# Fitting a helical minibinder to a mixed helix and strand surface

How do you cover exposed hydrophobic side chains without stranding the charges and backbone polar groups beside them? That is the problem posed by this site on an ABM domain-containing protein from Pseudomonadota, approached here with a 94-residue minibinder.

Target sequence: MTEAIEVTTFRLNGRSCAEFVAANADIDAWLRRQPGFLSRRIAERDDGTIVDVLIWASAEAGRNAAGGIMTEMGQSPVHTMIDQRTVDWTVAPVRHSIV

Starting binder: MKTFEELAEMSPAELLEFMRNPEAYKSALKEEAKGKTAKGFERSFFEFMMKAMEKVKELEDEEDRKELKKNLARFFKAFLPIKEEMARREEEAQ

This is the structural model for those sequences.
């Protein structure tokens, strides 16, 4: 199956990137248990925008996990740290990769 | 046909019952998508999901909370192919 990239960009509600990363400890552990999880990178742009990038073994794996983040992990404080008005979420098949 | 605005006005118990029916919630996805861009539909969907998860917290019975969460996860899975098809059609129309 073709790998998929999941890119989410958003601003934080008065919280720092470091605080957001720390709040993701339980999310990271949950992600490692999800079928098809490969990697995650959280980056911060100059304007404070968070760029959260995940690589999945398939788009289906990413779709399943995205639903679980909203529901199974719905109690996570990360959801309230994100300014939901600013979220841009994209999932796309990987067409080229080098390591 | 229910829009996301109408679903958001439901009580937690009403939403629980509505979400038991895949035909009904798939119909609501299609109705909400009408006349919107893929990004507009996506925004409406995520706004609704946040409200729906608040209703989960309001249910007193733990088994009801689990059931609504499970069906909302299925709802999310049904949303994605609709949004992806909308985005593809937008690119083809350009």

The target offers a helical stretch with Arg63, Ala66, Gly67, Met70 and Thr71, a polar patch around His79, Gln84 and Arg85, and a loop running through Val87 into a strand bearing Asp88 and Trp89.

On helix 4 of the starting binder, Phe46, Met49 and Met50 gather around target Met70, Glu42 and Phe46 meet Trp89, and Lys39 pairs with Asp88. On binder helix 5, Phe76 covers target Ala66 and Gly67, while Leu80 and Glu84 engage Arg63.

All structures and outcomes here come from computation, not experiment. Each round mutates the current lead and is compared with it.

## Round 1: F76R and K77E

This pair is computed to be strongly unfavorable and is dropped. Binder Phe76 originally lies against target Ala66 and Gly67, whereas Lys77 only grazes Asn64. The variant cannot be placed reliably, so its contacts are unknown. A charged arginine probably suits that small nonpolar patch poorly, though the neighboring charge reversal may contribute.

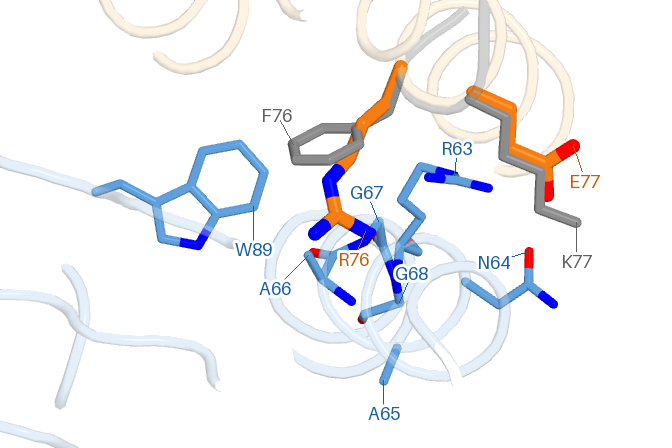
F76R and K77E overlaid on the earlier pose, with old side chains gray, new ones orange and target residues, including Asn64, Ala66 and Gly67, blue. The close-ups each come from a single predicted structure, whose polar contacts are dashed; the text goes by what most predictions agree on, which may be fewer bonds.

## Round 2: F76R and L80M

Predicted binding is much weaker, and the starting design stays. Besides replacing Phe76, this alters the binder leucine resting on target Arg63, and again no dependable complex emerges. F76R is the common factor and the natural suspect, although it is never tested alone.

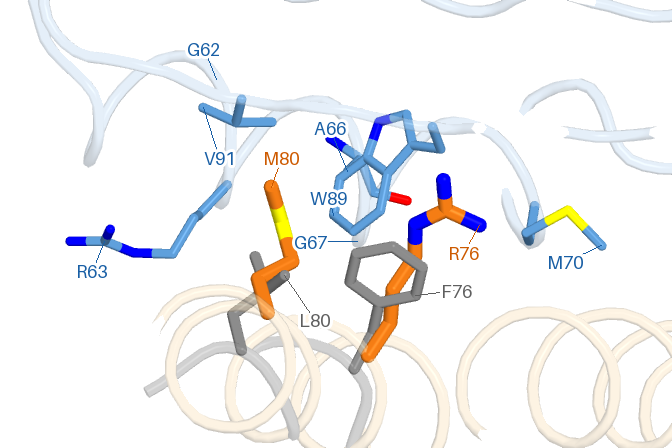
F76R and L80M near target Arg63, Ala66, Gly67 and Trp89.

## Round 3: E42Q and E47V

The variant outperforms the starting design in silico and becomes the current lead. Binder Gln42 keeps the glutamate's contact with target Trp89 and adds a hydrogen bond to the Val87 backbone. Val47 settles against target Gln84 and Arg85, where Glu47 had no lasting partner. Binder Arg43 also engages target Thr86 and the Val87 backbone.

An amide can donate hydrogen bonds that a carboxylate cannot, and valine can lie along the aliphatic stems of polar side chains. Either could explain the gain.

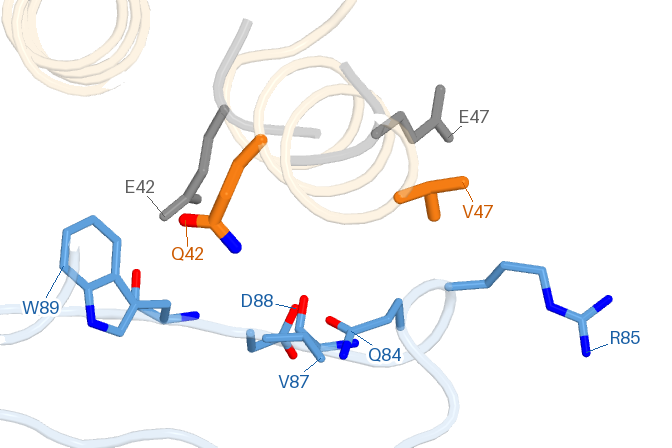
E42Q and E47V beside target Gln84, Arg85, Val87 and Trp89.

## Round 4: M50Y

M50Y is predicted to be advantageous and is carried forward. In the current lead, binder Met50 sits against target His79 and Gln84. Tyrosine keeps both and reaches Thr80 as well. Elsewhere, binder Phe76 picks up target Trp89, while Lys69 loses Thr71. A broad ring with a polar tip plausibly matches this polar patch better than methionine does.

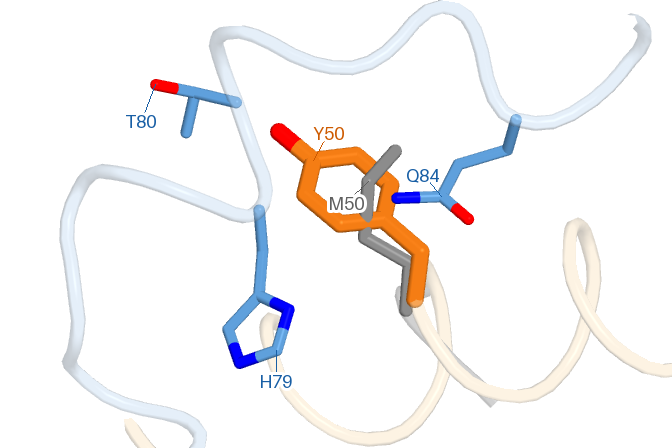
M50Y with target His79, Thr80 and Gln84.

## Round 5: A73L and F76Y

Together these are predicted to bind better, and both are kept. Binder Ala73 hardly reaches target Thr71, but Leu73 rests on Gly67, whose lack of a side chain lets bulky groups approach the helix. Tyr76 still covers target Ala66, Gly67 and Met70, trading Trp89 for packing and a backbone hydrogen bond at Arg63.

Binder Phe45 and Tyr50 also gain target Met70, and Tyr50 hydrogen-bonds to His79 while leaving Thr80. Fuller coverage of the helix seems a likely benefit, but the credit belongs to the pair.

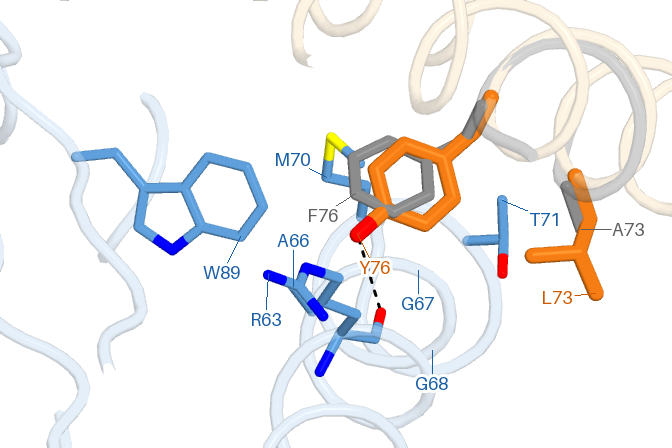
A73L and F76Y along target Arg63, Ala66, Gly67 and Met70.

## Round 6: R43Y

This mutation is predicted to be severely damaging, so the current lead stands. Binder Arg43 lies along target Thr86 and Val87, hydrogen-bonds to the Val87 backbone and forms a salt bridge with Asp88. Tyrosine gives all that up to lean on Gln84 and Arg85. Binder Phe46, Val47 and Tyr76 lose contacts too, suggesting that the rigid ring disturbs the wider fit.

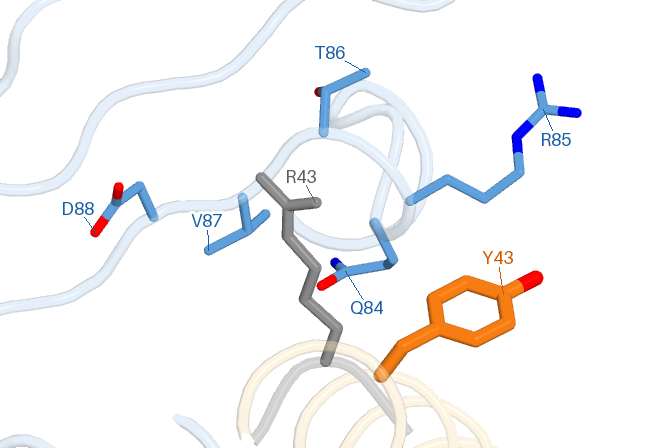
R43Y beside the target segment from Gln84 to Asp88.

## Round 7: R43Y and Y50H

The combination underperforms in silico and is set aside. Binder Tyr43 again shifts to target Gln84 and Arg85, and Phe46 and Val47 again lose contacts. The smaller His50 only brushes target His79 and Thr80, without the tyrosine's packing or hydrogen bond. The setback is milder than with R43Y alone, which these contacts do not explain.

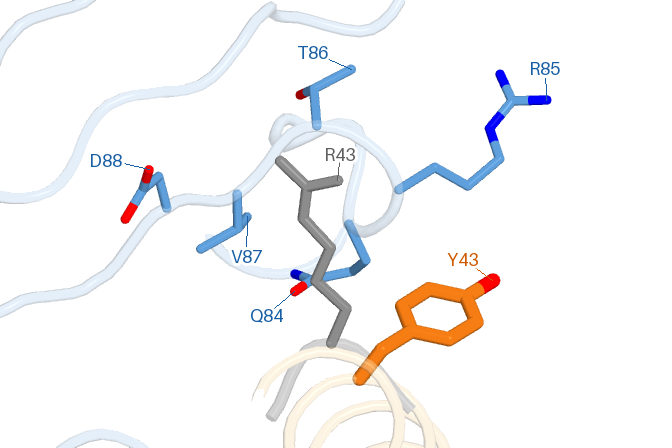
R43Y in the double mutant, with target Gln84, Arg85, Val87 and Asp88.

## Round 8: V47I and L80I

These mutations are predicted to be tolerated, with essentially no change, and are not adopted. Binder Ile47 touches target Arg85 in addition to the valine's Gln84, while Ile80 meets Arg63 and Trp89 just as leucine does. Both positions appear to accept some variation in aliphatic shape.

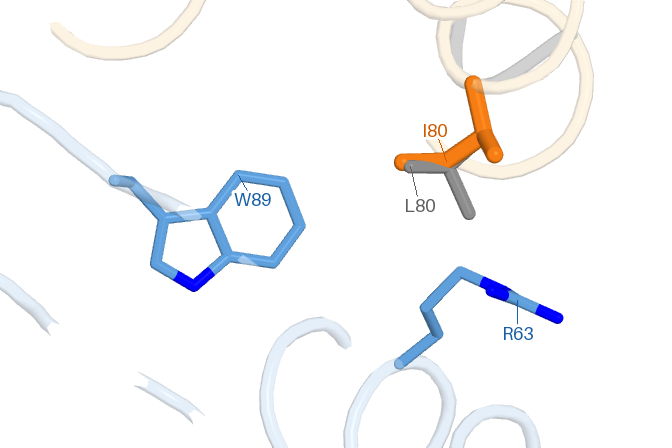
L80I with target Arg63 and Trp89.

## Round 9: Q42V and R43T

Predicted binding is weaker, leaving the current lead in place. Binder Val42 still contacts target Trp89 but has no amide to offer. Thr43 retains the hydrogen bond to the target's Val87 backbone and moves its packing to Arg85, losing the Asp88 salt bridge. The cost could come from either loss of polar chemistry, or both.

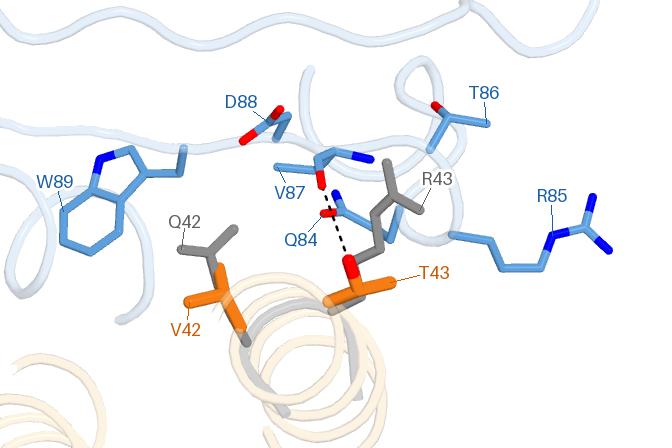
Q42V and R43T near target Arg85, Val87, Asp88 and Trp89.

## Round 10: K57R, Y76R and E84L

The triple mutant is computed to be highly unfavorable and is discarded. In the current lead, binder Lys57 touches target Gln75, Tyr76 covers the helix around Gly67, and Glu84 pairs with Arg63. No trustworthy arrangement is found after mutation. Arginine at binder position 76 again accompanies a collapse, though removing the acid opposite Arg63 could also matter.

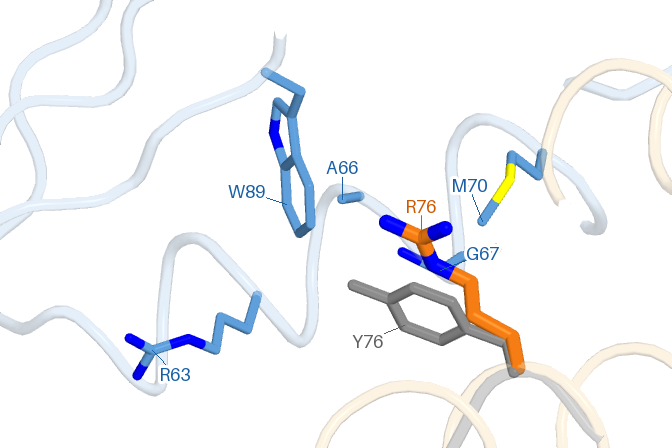
Y76R overlaid on the earlier pose, near target Arg63, Ala66, Gly67 and Met70.

## Round 11: K39Y, M53F and L73T

This set underperforms badly in silico and goes no further. It replaces binder Lys39, salt-bridged to target Asp88, along with Met53 on Thr71 and Leu73 on Gly67. The variant's placement is too uncertain to read new contacts. Lost charge pairing, a stiffer side chain and reduced hydrophobic cover are all possible causes.

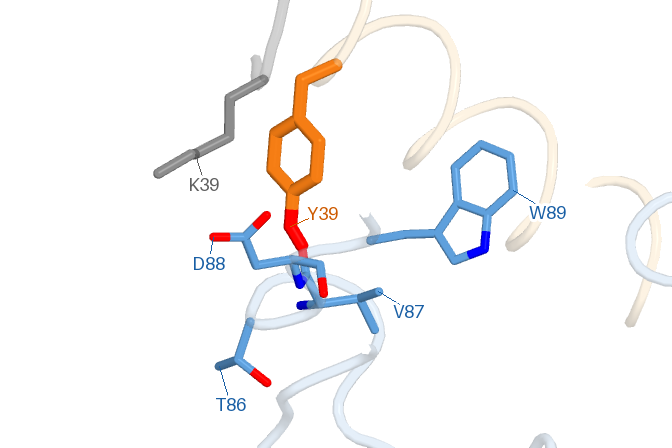
K39Y beside target Thr86, Val87, Asp88 and Trp89.

## Round 12: F45Y and M49L

The variant is predicted to bind far worse, and neither mutation is retained. Binder Phe45 and Met49 both contact target Met70 beforehand. Leu49 still does, but Tyr45 has no stable partner. Binder Phe46 and Tyr50 also come off Met70, and the Tyr50 hydrogen bond to His79 disappears, although Met53 gains Met70.

The cluster around this target methionine seems sensitive to shape, so an added hydroxyl or a branched chain may be enough to upset it.

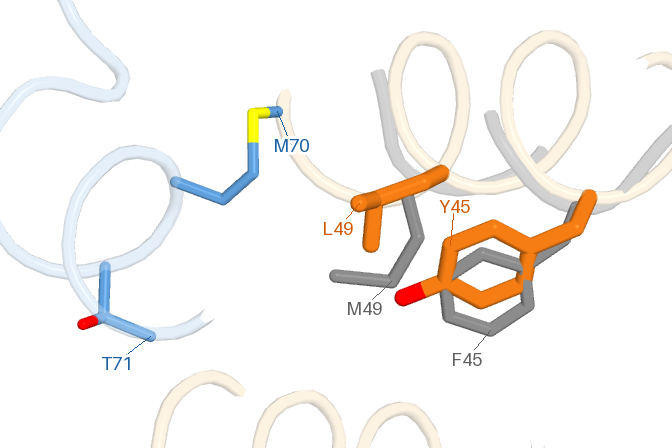
F45Y and M49L near target Met70 and Thr71.

## Round 13: M86L

M86L is computed to be about neutral, and the current lead is unchanged. Neither methionine nor leucine at this position on binder helix 5 makes lasting contact with the target. Binder Gln42 gains hydrogen bonds to the target backbone at Val87 and Trp89, a reminder that extra modelled contacts need not improve a design.

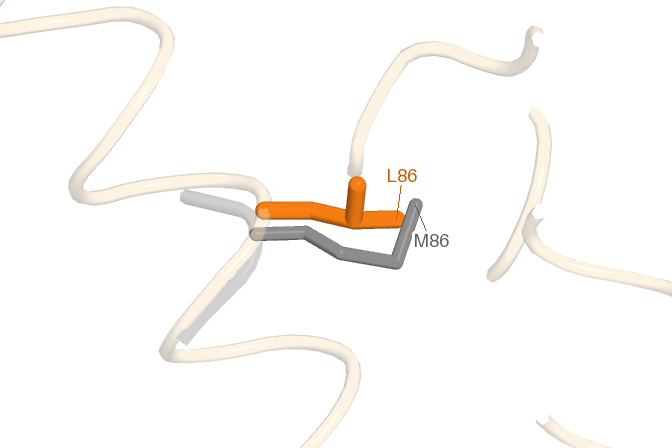
M86L, with no target residue close enough to be drawn.

## Round 14: E54K and A87Q

Predicted binding is stronger, making this the current lead. Neither binder position, 54 on helix 4 or 87 on helix 5, holds a steady target contact before or after. Elsewhere, binder Gln42 gains a hydrogen bond to the target's Val87 backbone, while Tyr50 exchanges Met70 packing and its His79 hydrogen bond for contact with Thr80.

These shifts do not clearly explain the gain. An indirect effect of charge or helix positioning is possible.

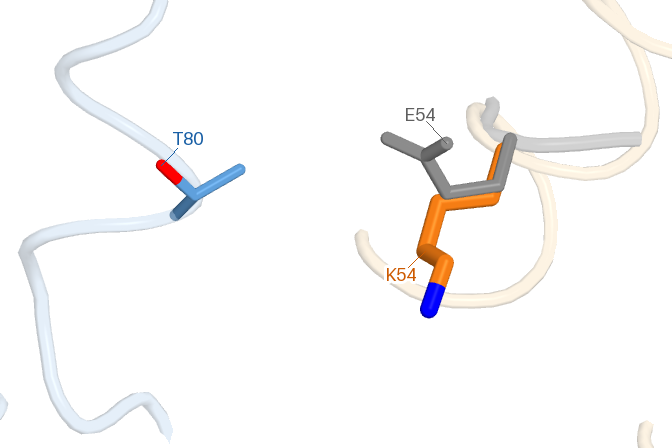
E54K with target Thr80.

## Round 15: R43T, F79W and K83F

The three together are computed to be favorable, and all enter the current lead. Binder Phe79 has no consistent target contact and Lys83 only skims Trp89, but Trp79 and Phe83 both press against that indole. Thr43 rests on target Arg85, giving up the arginine's links to Thr86, Val87 and Asp88. Binder Lys39 now hydrogen-bonds to the Val87 backbone, while Gln42 ceases to.

R43T was also part of the losing pair in round 9, so the new aromatic packing may be paying for it here. No variant isolates that effect.

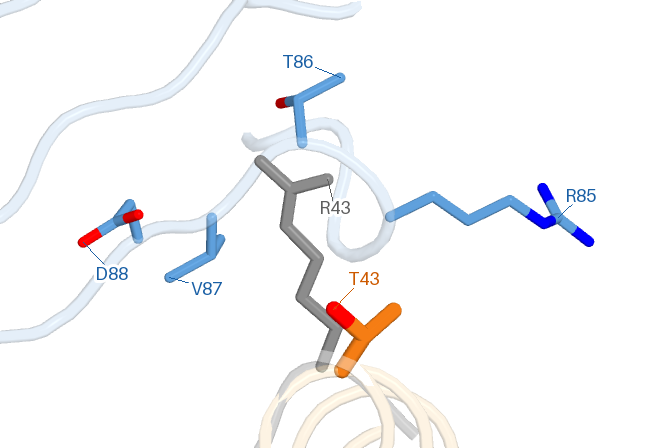
R43T beside target Arg85, Thr86, Val87 and Asp88.

## Round 16: K39A, K69S and L73Y

These mutations are predicted to be very damaging and are rejected. Beforehand, binder Lys39 engages target Val87 and Asp88, Lys69 touches Thr71, and Leu73 covers Gly67. Afterward there is no reliable docking to inspect. Shortening the lysines probably removes their reach, and tyrosine may crowd the target helix. As in round 11, positions 39 and 73 change together, so their roles cannot be separated.

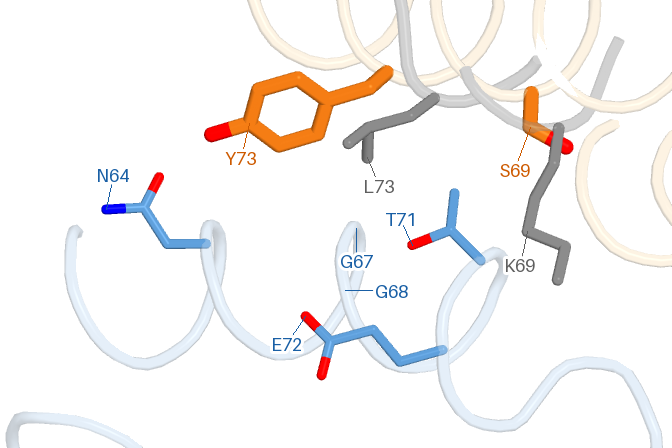
K69S and L73Y near target Gly67, Gly68, Thr71 and Glu72.

## Round 17: Q42N and F45N

The pair is predicted to bind worse and is not kept. Binder Gln42 lies against target Trp89 and hydrogen-bonds to its backbone, whereas the shorter Asn42 scarcely reaches Val87 or Trp89. Asn45 retains only a glancing contact with target Met70, where phenylalanine packed. Binder Lys39 also slips from target Val87 and Asp88 to Thr86. Lost reach and lost nonpolar surface are both reasonable explanations.

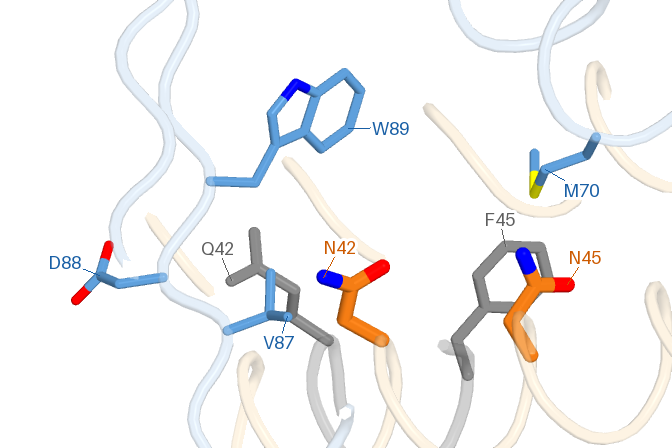
Q42N and F45N with target Met70, Val87 and Trp89.

## The resulting design and what this target wants

The best design overall comes from round 15: MKTFEELAEMSPAELLEFMRNPEAYKSALKEEAKGKTAKGFQTSFFVFMYKAMKKVKELEDEEDRKELKKNLLRFYKAWLPIFEEMQRREEEAQ

It carries E42Q, R43T, E47V, M50Y, E54K, A73L, F76Y, F79W, K83F and A87Q. It far outperforms the starting binder in silico, and its interface is predicted with confidence.

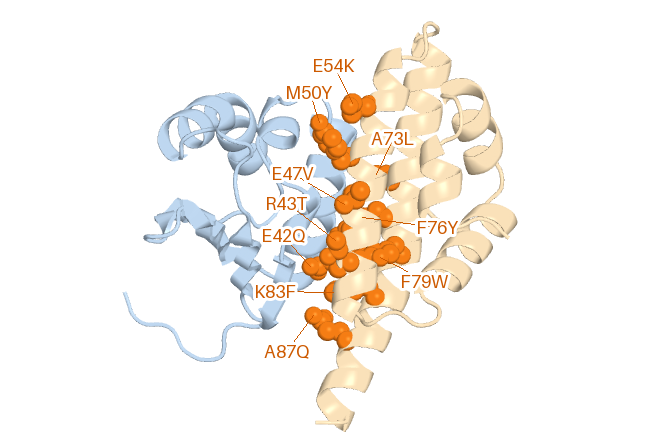
The whole final complex, with the target pale blue, the binder pale orange and side chains that differ from the start as orange spheres.

The predictions favor close hydrophobic cover for target Met70 and Trp89. Binder Phe45, Phe46, Met49 and Tyr76 surround the methionine, while Phe46, Trp79, Leu80 and Phe83 meet the tryptophan. Over target Gly67, they favor leucine at binder position 73 and an aromatic ring at 76, where tyrosine can also hydrogen-bond to the Arg63 backbone.

Around that core, the favored binder has tyrosine at 50 against target His79, Thr80 and Gln84, and valine or isoleucine at 47 against Gln84 and Arg85. Long polar side chains complete the rim: binder Lys39 and Gln42 reach the target backbone at Val87 and Trp89, and binder Glu84 pairs with Arg63. Position 43 accommodates arginine, or threonine in the company of Trp79 and Phe83.

The predictions argue against tyrosine at binder position 43. With less certainty, because the mutations came in groups, they also disfavor arginine at 76, more polar replacements for Phe45, shorter side chains at 42, and replacing Lys39 and Leu73 together.